The target is phosphoglycolate phosphatase from Thermoanaerobaculum, with the sequence: MRCLLLFDIDGTLISSQGKAFAALLKAFRQVVGAEPPVEGFSPAGKTDPQIVSELLNRVATDHRKRNQLVAEVLAAYLETLPEVVKKPHVRLLPGVAELLPVLAENPQVALGLLTGNIREGAQFKLELAGLWHYFAFGAFGSDCSDRNQLLPYAWERAHQRFGVRFSPERTVIVGDTPADVACAKTWDAKAIAVAGHTFTAARLLPAHPDGVLPSLSPELFLPVCFSILSRAPLA

The starting binder has the sequence: SREEQEEFILKFVETVFRRYGVEDFDAEELFRKLMEARTKEEYREVKRELYEKIQSTDNEEALIILYQLIKIQEDYFREKERRQ

The site lies near the C-terminus of the target sequence. It takes in a helical patch at Ala201, Ala202 and Leu205, a strand and adjoining loops from His208 to Ser217, and a helical stretch from Glu219 to Arg231. The binder meets it with helices 1 and 4. All structures here are models, and computation, not experiment, decides whether a swap strengthens, weakens or maintains binding. Each design is built from and compared with the best one so far, called the template.

The first design carries R19Q in helix 1. Binder Arg19 donates a hydrogen bond to target Ser217 and lies against Glu219, forming a salt bridge. Predicted affinity is essentially unchanged, and the template stays. Gln19 hydrogen-bonds to Glu219, so a neutral polar contact appears able to stand in for the charged one, perhaps because neighbouring binder Arg18 already pairs with that glutamate.

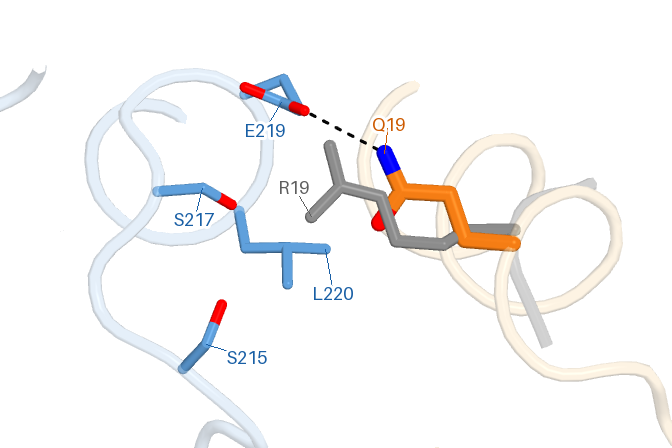
R19Q near target Ser217 and Glu219, with the old side chain in gray, the new one in orange and target residues in blue. Only one of the repeated predictions is pictured each time, with dashes for its possible hydrogen bonds; the description keeps to bonds found in a majority of the models.

The next design combines Q5G, E60K and K71Y. In the template, Gln5 rests on target Ser230, Glu60 lies over Thr200 and Ala201 and hydrogen-bonds to the Ala201 backbone, and Lys71 touches Asp210. The combination is predicted to bind more weakly, and the model cannot place it reliably. It removes a side chain, reverses a charge and takes a positive group away from an aspartate, but these effects cannot be separated.

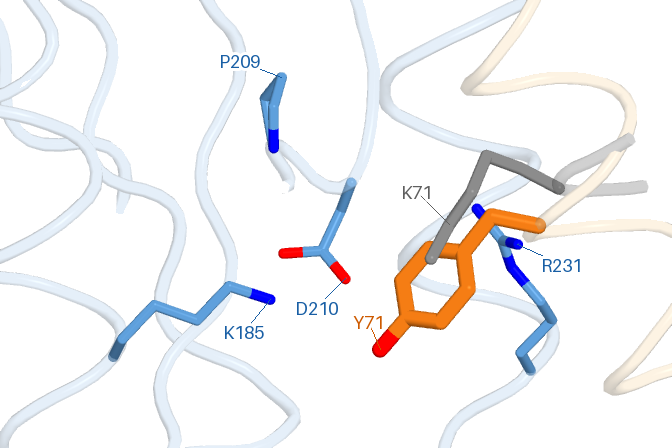
K71Y, laid onto the template's pose, near target Pro209, Asp210 and Arg231.

Q5E alone alters the helix 1 glutamine that meets target Ser230. Predicted affinity is much lower, with no dependable bound arrangement. Glutamate has nearly the same shape as glutamine, but it is charged and cannot donate hydrogen bonds, which suggests that this spot prefers a neutral amide.

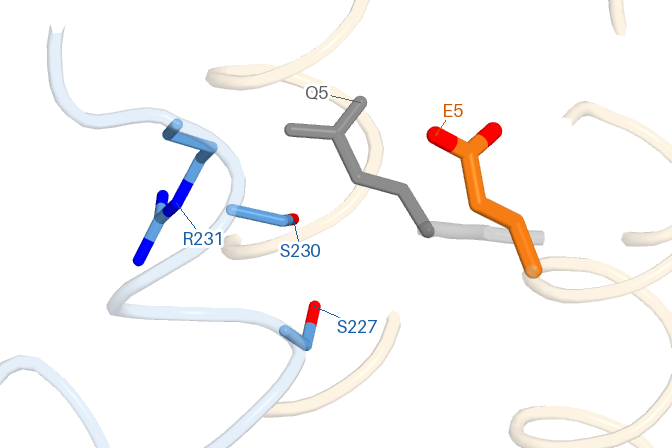
Q5E beside target Ser227, Ser230 and Arg231.

I64A shortens a helix 4 side chain that sits against target Ala201, Val212, Leu213 and Pro214. The swap is predicted to impair binding severely, and the binder's position becomes uncertain. Alanine probably leaves a gap over the nonpolar patch that isoleucine covers.

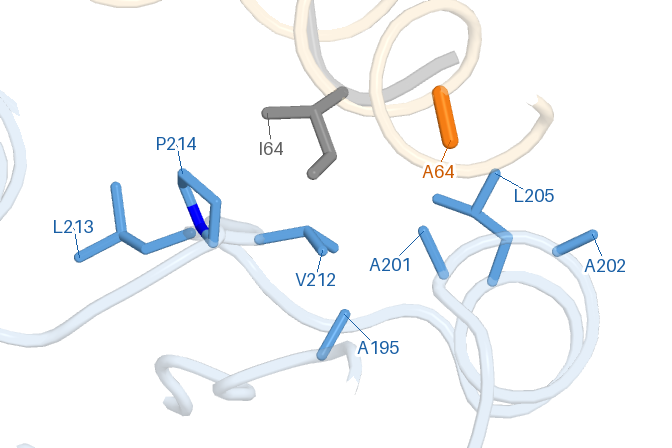
I64A among target Ala201, Val212, Leu213 and Pro214.

Further along helix 4, D75A replaces an aspartate that leans on target Arg231 and forms a salt bridge with it. This design is predicted to bind more tightly and becomes the template. Ala75 still touches Arg231, and binder Glu60 gains a hydrogen bond to the backbone of target Ala202. A salt bridge at the edge of an interface may barely repay the cost of stripping water from its charges, and alanine favors a helix more than aspartate does. Either could contribute.

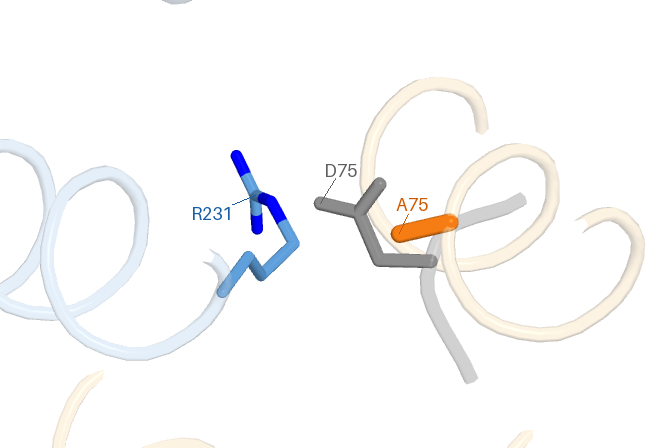
D75A next to target Arg231.

T15G removes the helix 1 side chain that lies against target Glu219 and Leu220. Predicted affinity falls sharply, and no trustworthy pose emerges. Losing threonine's packing and adding backbone flexibility may both be costly when the rest of the helix is left as it is.

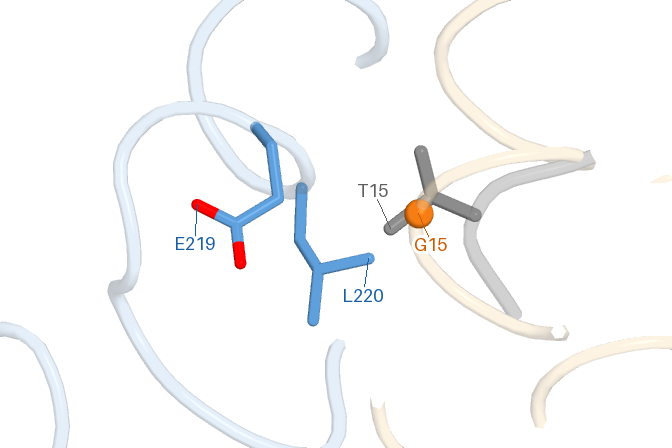
T15G beside target Glu219 and Leu220.

K53H falls in helix 3, where Lys53 has no persistent contact with the target. The design is predicted to bind about as tightly as the template, and the swap is not kept. His53 also stays clear of the target, consistent with a position outside the interface.

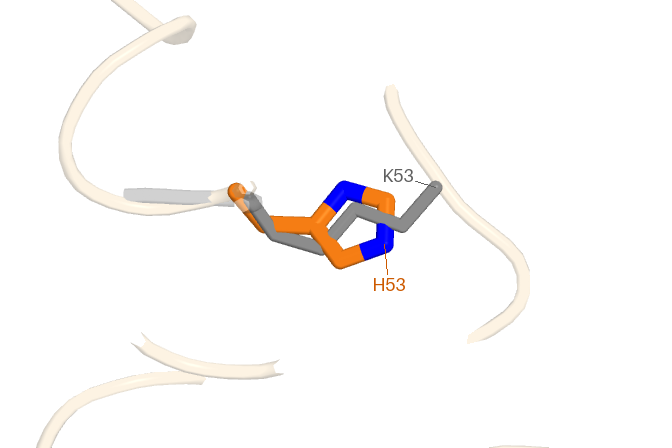
K53H, with no target residue near enough to be drawn.

I64R puts arginine in place of the isoleucine that, in the current template, covers target Ala201, Val212 and Pro214. The design is predicted to bind far more weakly and cannot be positioned with confidence. A long, charged side chain is likely hard to bury on this patch. Together with I64A, the result points to a need for a medium-sized hydrophobic residue.

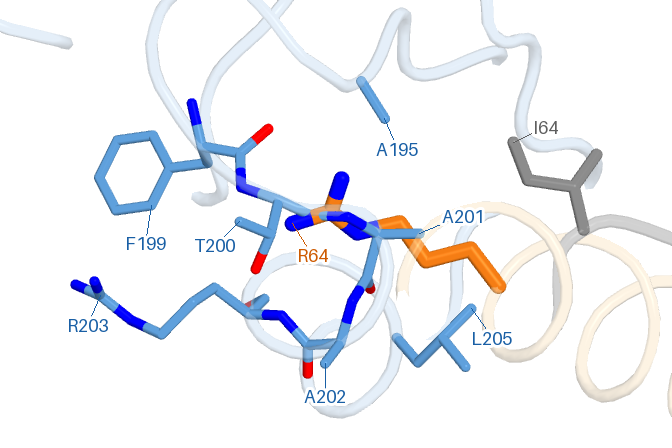
I64R, laid onto the template's pose, near target Ala195, Ala201, Ala202 and Leu205.

Y20V exchanges the helix 1 tyrosine resting on target Pro214 for a small branched residue. Predicted affinity is lower. Val20 makes no lasting contact with the target, and binder Glu60 loses its hydrogen bond to the Ala202 backbone. Valine seems too short to reach the proline.

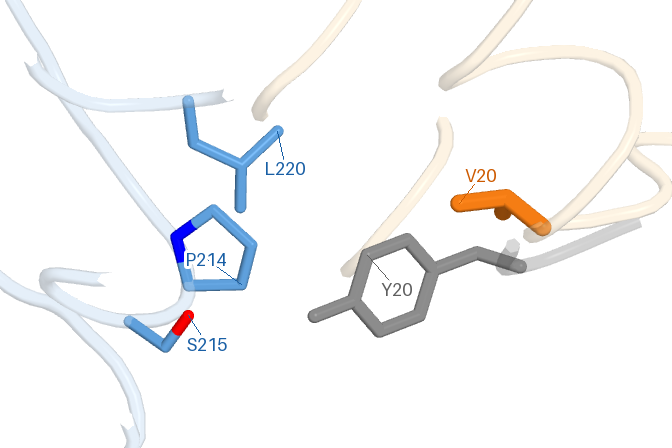
Y20V near target Pro214, Ser215 and Leu220.

Y20L places a longer aliphatic side chain at the same position, where tyrosine meets target Pro214. This swap, too, is predicted to impair binding. Leu20 does reach Pro214, but other helix 1 contacts disappear: binder Phe8 leaves target Phe226, and binder Phe12 and Thr15 leave Leu220. Reaching the proline is apparently not enough. Aromatic rings stack well on proline, and tyrosine's may also set how the helix lies.

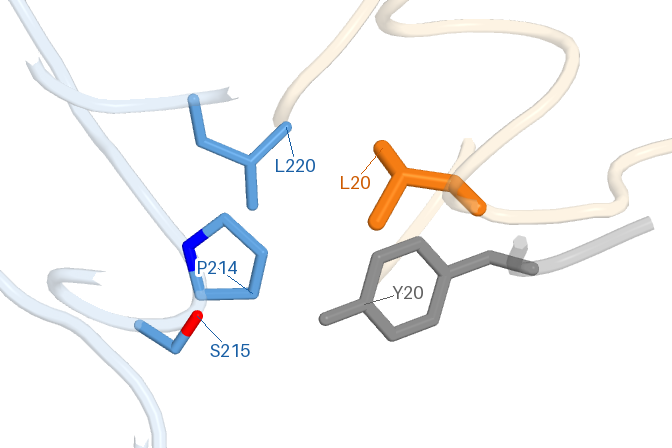
Y20L near target Pro214, Ser215 and Leu220.

F8P introduces proline where binder Phe8 lies across target Pro223, Phe226 and Ser227. The design is predicted to bind more weakly. Pro8 retains only the contact with Pro223, and the hydrogen bond from binder Glu60 to Ala202 is lost. Proline covers less of this surface and lacks the backbone NH that a helix relies on, so both packing and helix geometry probably suffer.

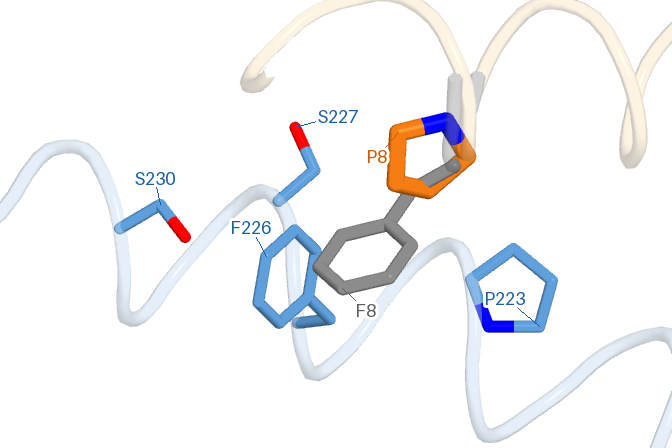
F8P facing target Pro223, Phe226 and Ser227.

Q5H, K11W and E60M are made together. In the template, Gln5 touches target Ser230 and Arg231, Lys11 rests on Pro223, and Glu60 lies on Thr200 and Ala201 while hydrogen-bonding to the backbones of Ala201 and Ala202. Predicted affinity is far lower, and the modelled placement is unreliable. Methionine cannot reproduce the glutamate's hydrogen bonds, and helix 1 has to accommodate new rings, but the loss cannot be assigned to any one swap.

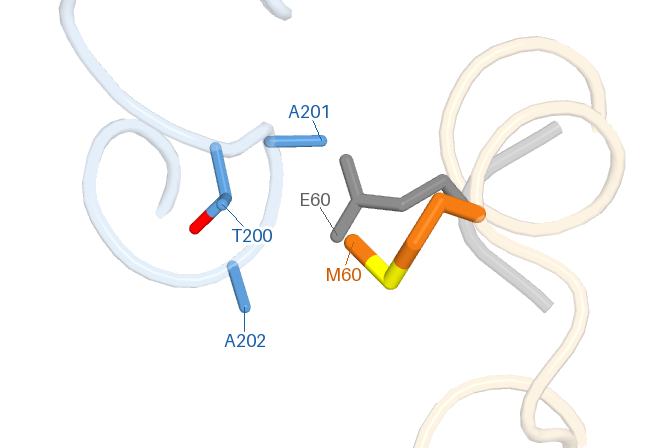
E60M beside target Thr200, Ala201 and Ala202.

Y20W enlarges the aromatic ring that sits on target Pro214. It is predicted to impair binding greatly, leaving no well-defined complex. The indole may be too bulky for the space. With valine and leucine also falling short, position 20 appears to depend on the particular size and shape of tyrosine.

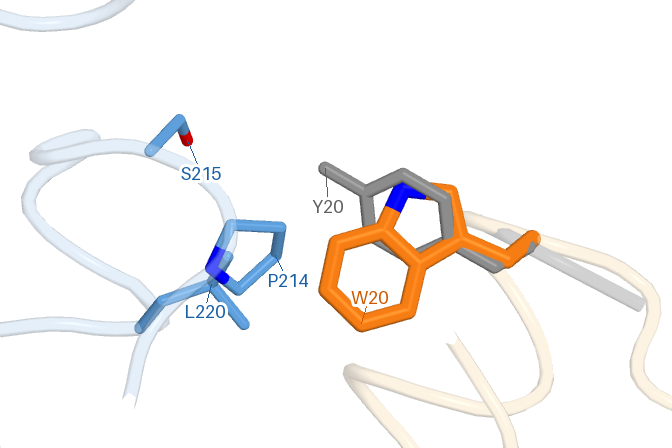
Y20W near target Pro214, Ser215 and Leu220.

K11F on its own replaces the helix 1 lysine that lies on target Pro223. Predicted affinity is lower. Phe11 does not settle against the target, and binder Glu60 again loses its bond to the Ala202 backbone. The flexible lysine chain presumably reaches the proline from an angle that a rigid ring cannot match, so the added hydrophobic surface goes unused.

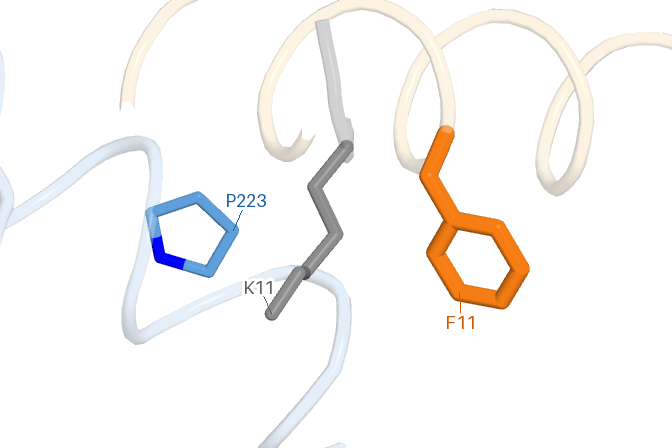
K11F near target Pro223.

T15S removes just a methyl group from the threonine against target Glu219 and Leu220. The design is predicted to bind much more weakly, and its pose is uncertain. The hydroxyl alone seems insufficient in this template, and the methyl may help seat the helix on Leu220. Without a reliable structure, the size of the effect remains unexplained.

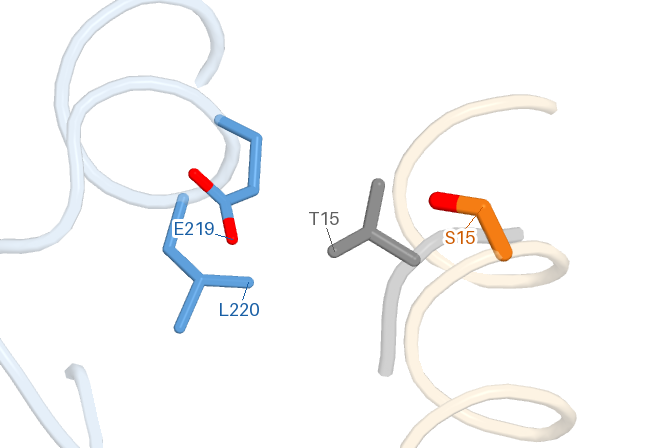
T15S beside target Glu219 and Leu220.

Another design combines F8Y, Y67F and I72N. Binder Phe8 covers target Pro223, Phe226 and Ser227. Tyr67 lies on Leu205, Pro209 and Val212 and hydrogen-bonds to the Pro209 backbone, while Ile72 only grazes Arg231. Predicted affinity drops steeply, and the model finds no convincing placement. The swaps add a hydroxyl at a largely nonpolar contact, remove the one that bonds to Pro209, and make a hydrophobic position polar. Any of these could be responsible.

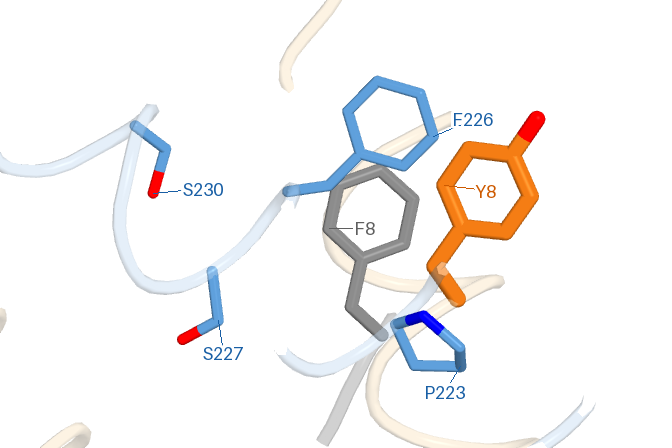
F8Y facing target Pro223, Phe226 and Ser227.

F8L, T15G and I72L are then combined. They replace the phenylalanine on target Pro223, Phe226 and Ser227, the threonine on Glu219 and Leu220, and the isoleucine that brushes Arg231. This design is predicted to bind far more tightly and becomes the template. Leu8 keeps the partners of Phe8, while Gly15 and Leu72 only skim those of their predecessors. Elsewhere in the binder, Gln5 gains a hydrogen bond to target Ser227, Arg19 settles on Leu220 and Leu63 reaches Ala201, although Glu60 gives up its bond to Ala202.

Since T15G alone is predicted to be very damaging, its effect evidently depends on the accompanying swaps. One possibility is that smaller residues at both 8 and 15 let helix 1 reseat against the target, with Arg19 helping to cover Leu220. No design isolates F8L or I72L, so the gain belongs to the combination.

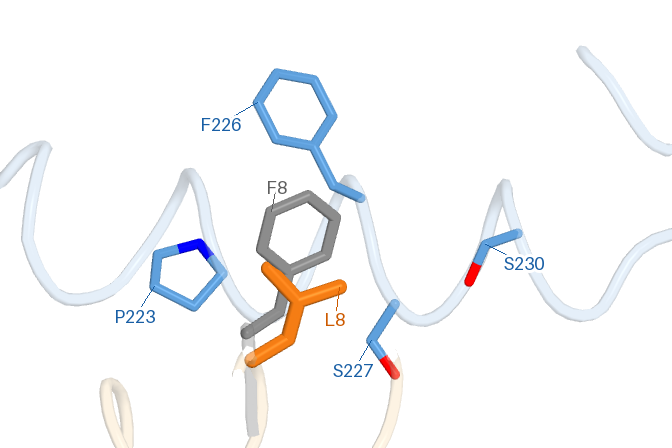
F8L facing target Pro223, Phe226 and Ser227.

This design, carrying F8L, T15G, I72L and D75A, is the best overall. Its predicted affinity is much higher than that of the starting binder, and its interface is modelled with confidence. Its sequence is: SREEQEELILKFVEGVFRRYGVEDFDAEELFRKLMEARTKEEYREVKRELYEKIQSTDNEEALIILYQLIKLQEAYFREKERRQ

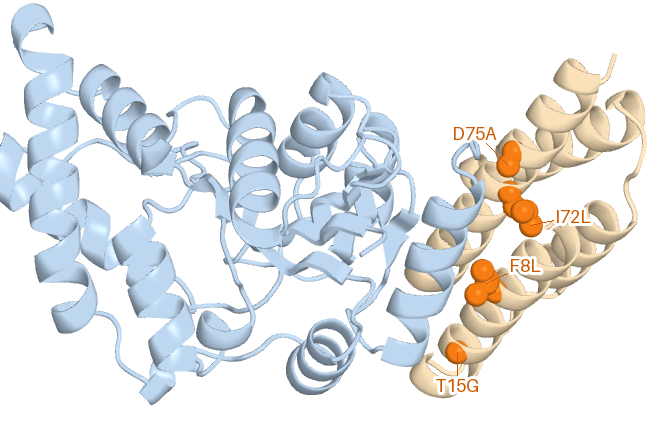
The whole final complex, with the target in pale blue, the binder in pale orange and the side chains that differ from the start as orange spheres.

For this target, the predictions favor a nonpolar centre supplied by two helices. On helix 4, binder position 64 calls for a medium hydrophobic side chain such as isoleucine over target Ala201, Val212 and Pro214. On helix 1, position 20 is best served by tyrosine on Pro214, and position 8 by a nonpolar residue spanning Pro223, Phe226 and Ser227, leucine in the best design. Binder Phe12 on Leu213, Leu220 and Val224, Leu63 on Ala201, Ala202 and Leu205, and Tyr67 on Leu205, Pro209 and Val212 complete this surface, though none is varied alone.

Around that centre, the predictions favor glutamine at binder position 5, where it ends up hydrogen-bonding to target Ser227, Ser230 and Arg231, and lysine over phenylalanine at 11. Glu60 keeps its bond to the Ala201 backbone, but it is changed only in combinations. Salt bridges are not always needed: glutamine is tolerated at 19, and alanine is preferred to aspartate at 75. The swaps to avoid are a negative charge at 5, proline at 8, a tiny or charged residue at 64, and valine, leucine or tryptophan at 20. Shrinking Thr15 on its own is also disfavored, with glycine favored there only in the company of Leu8 and Leu72.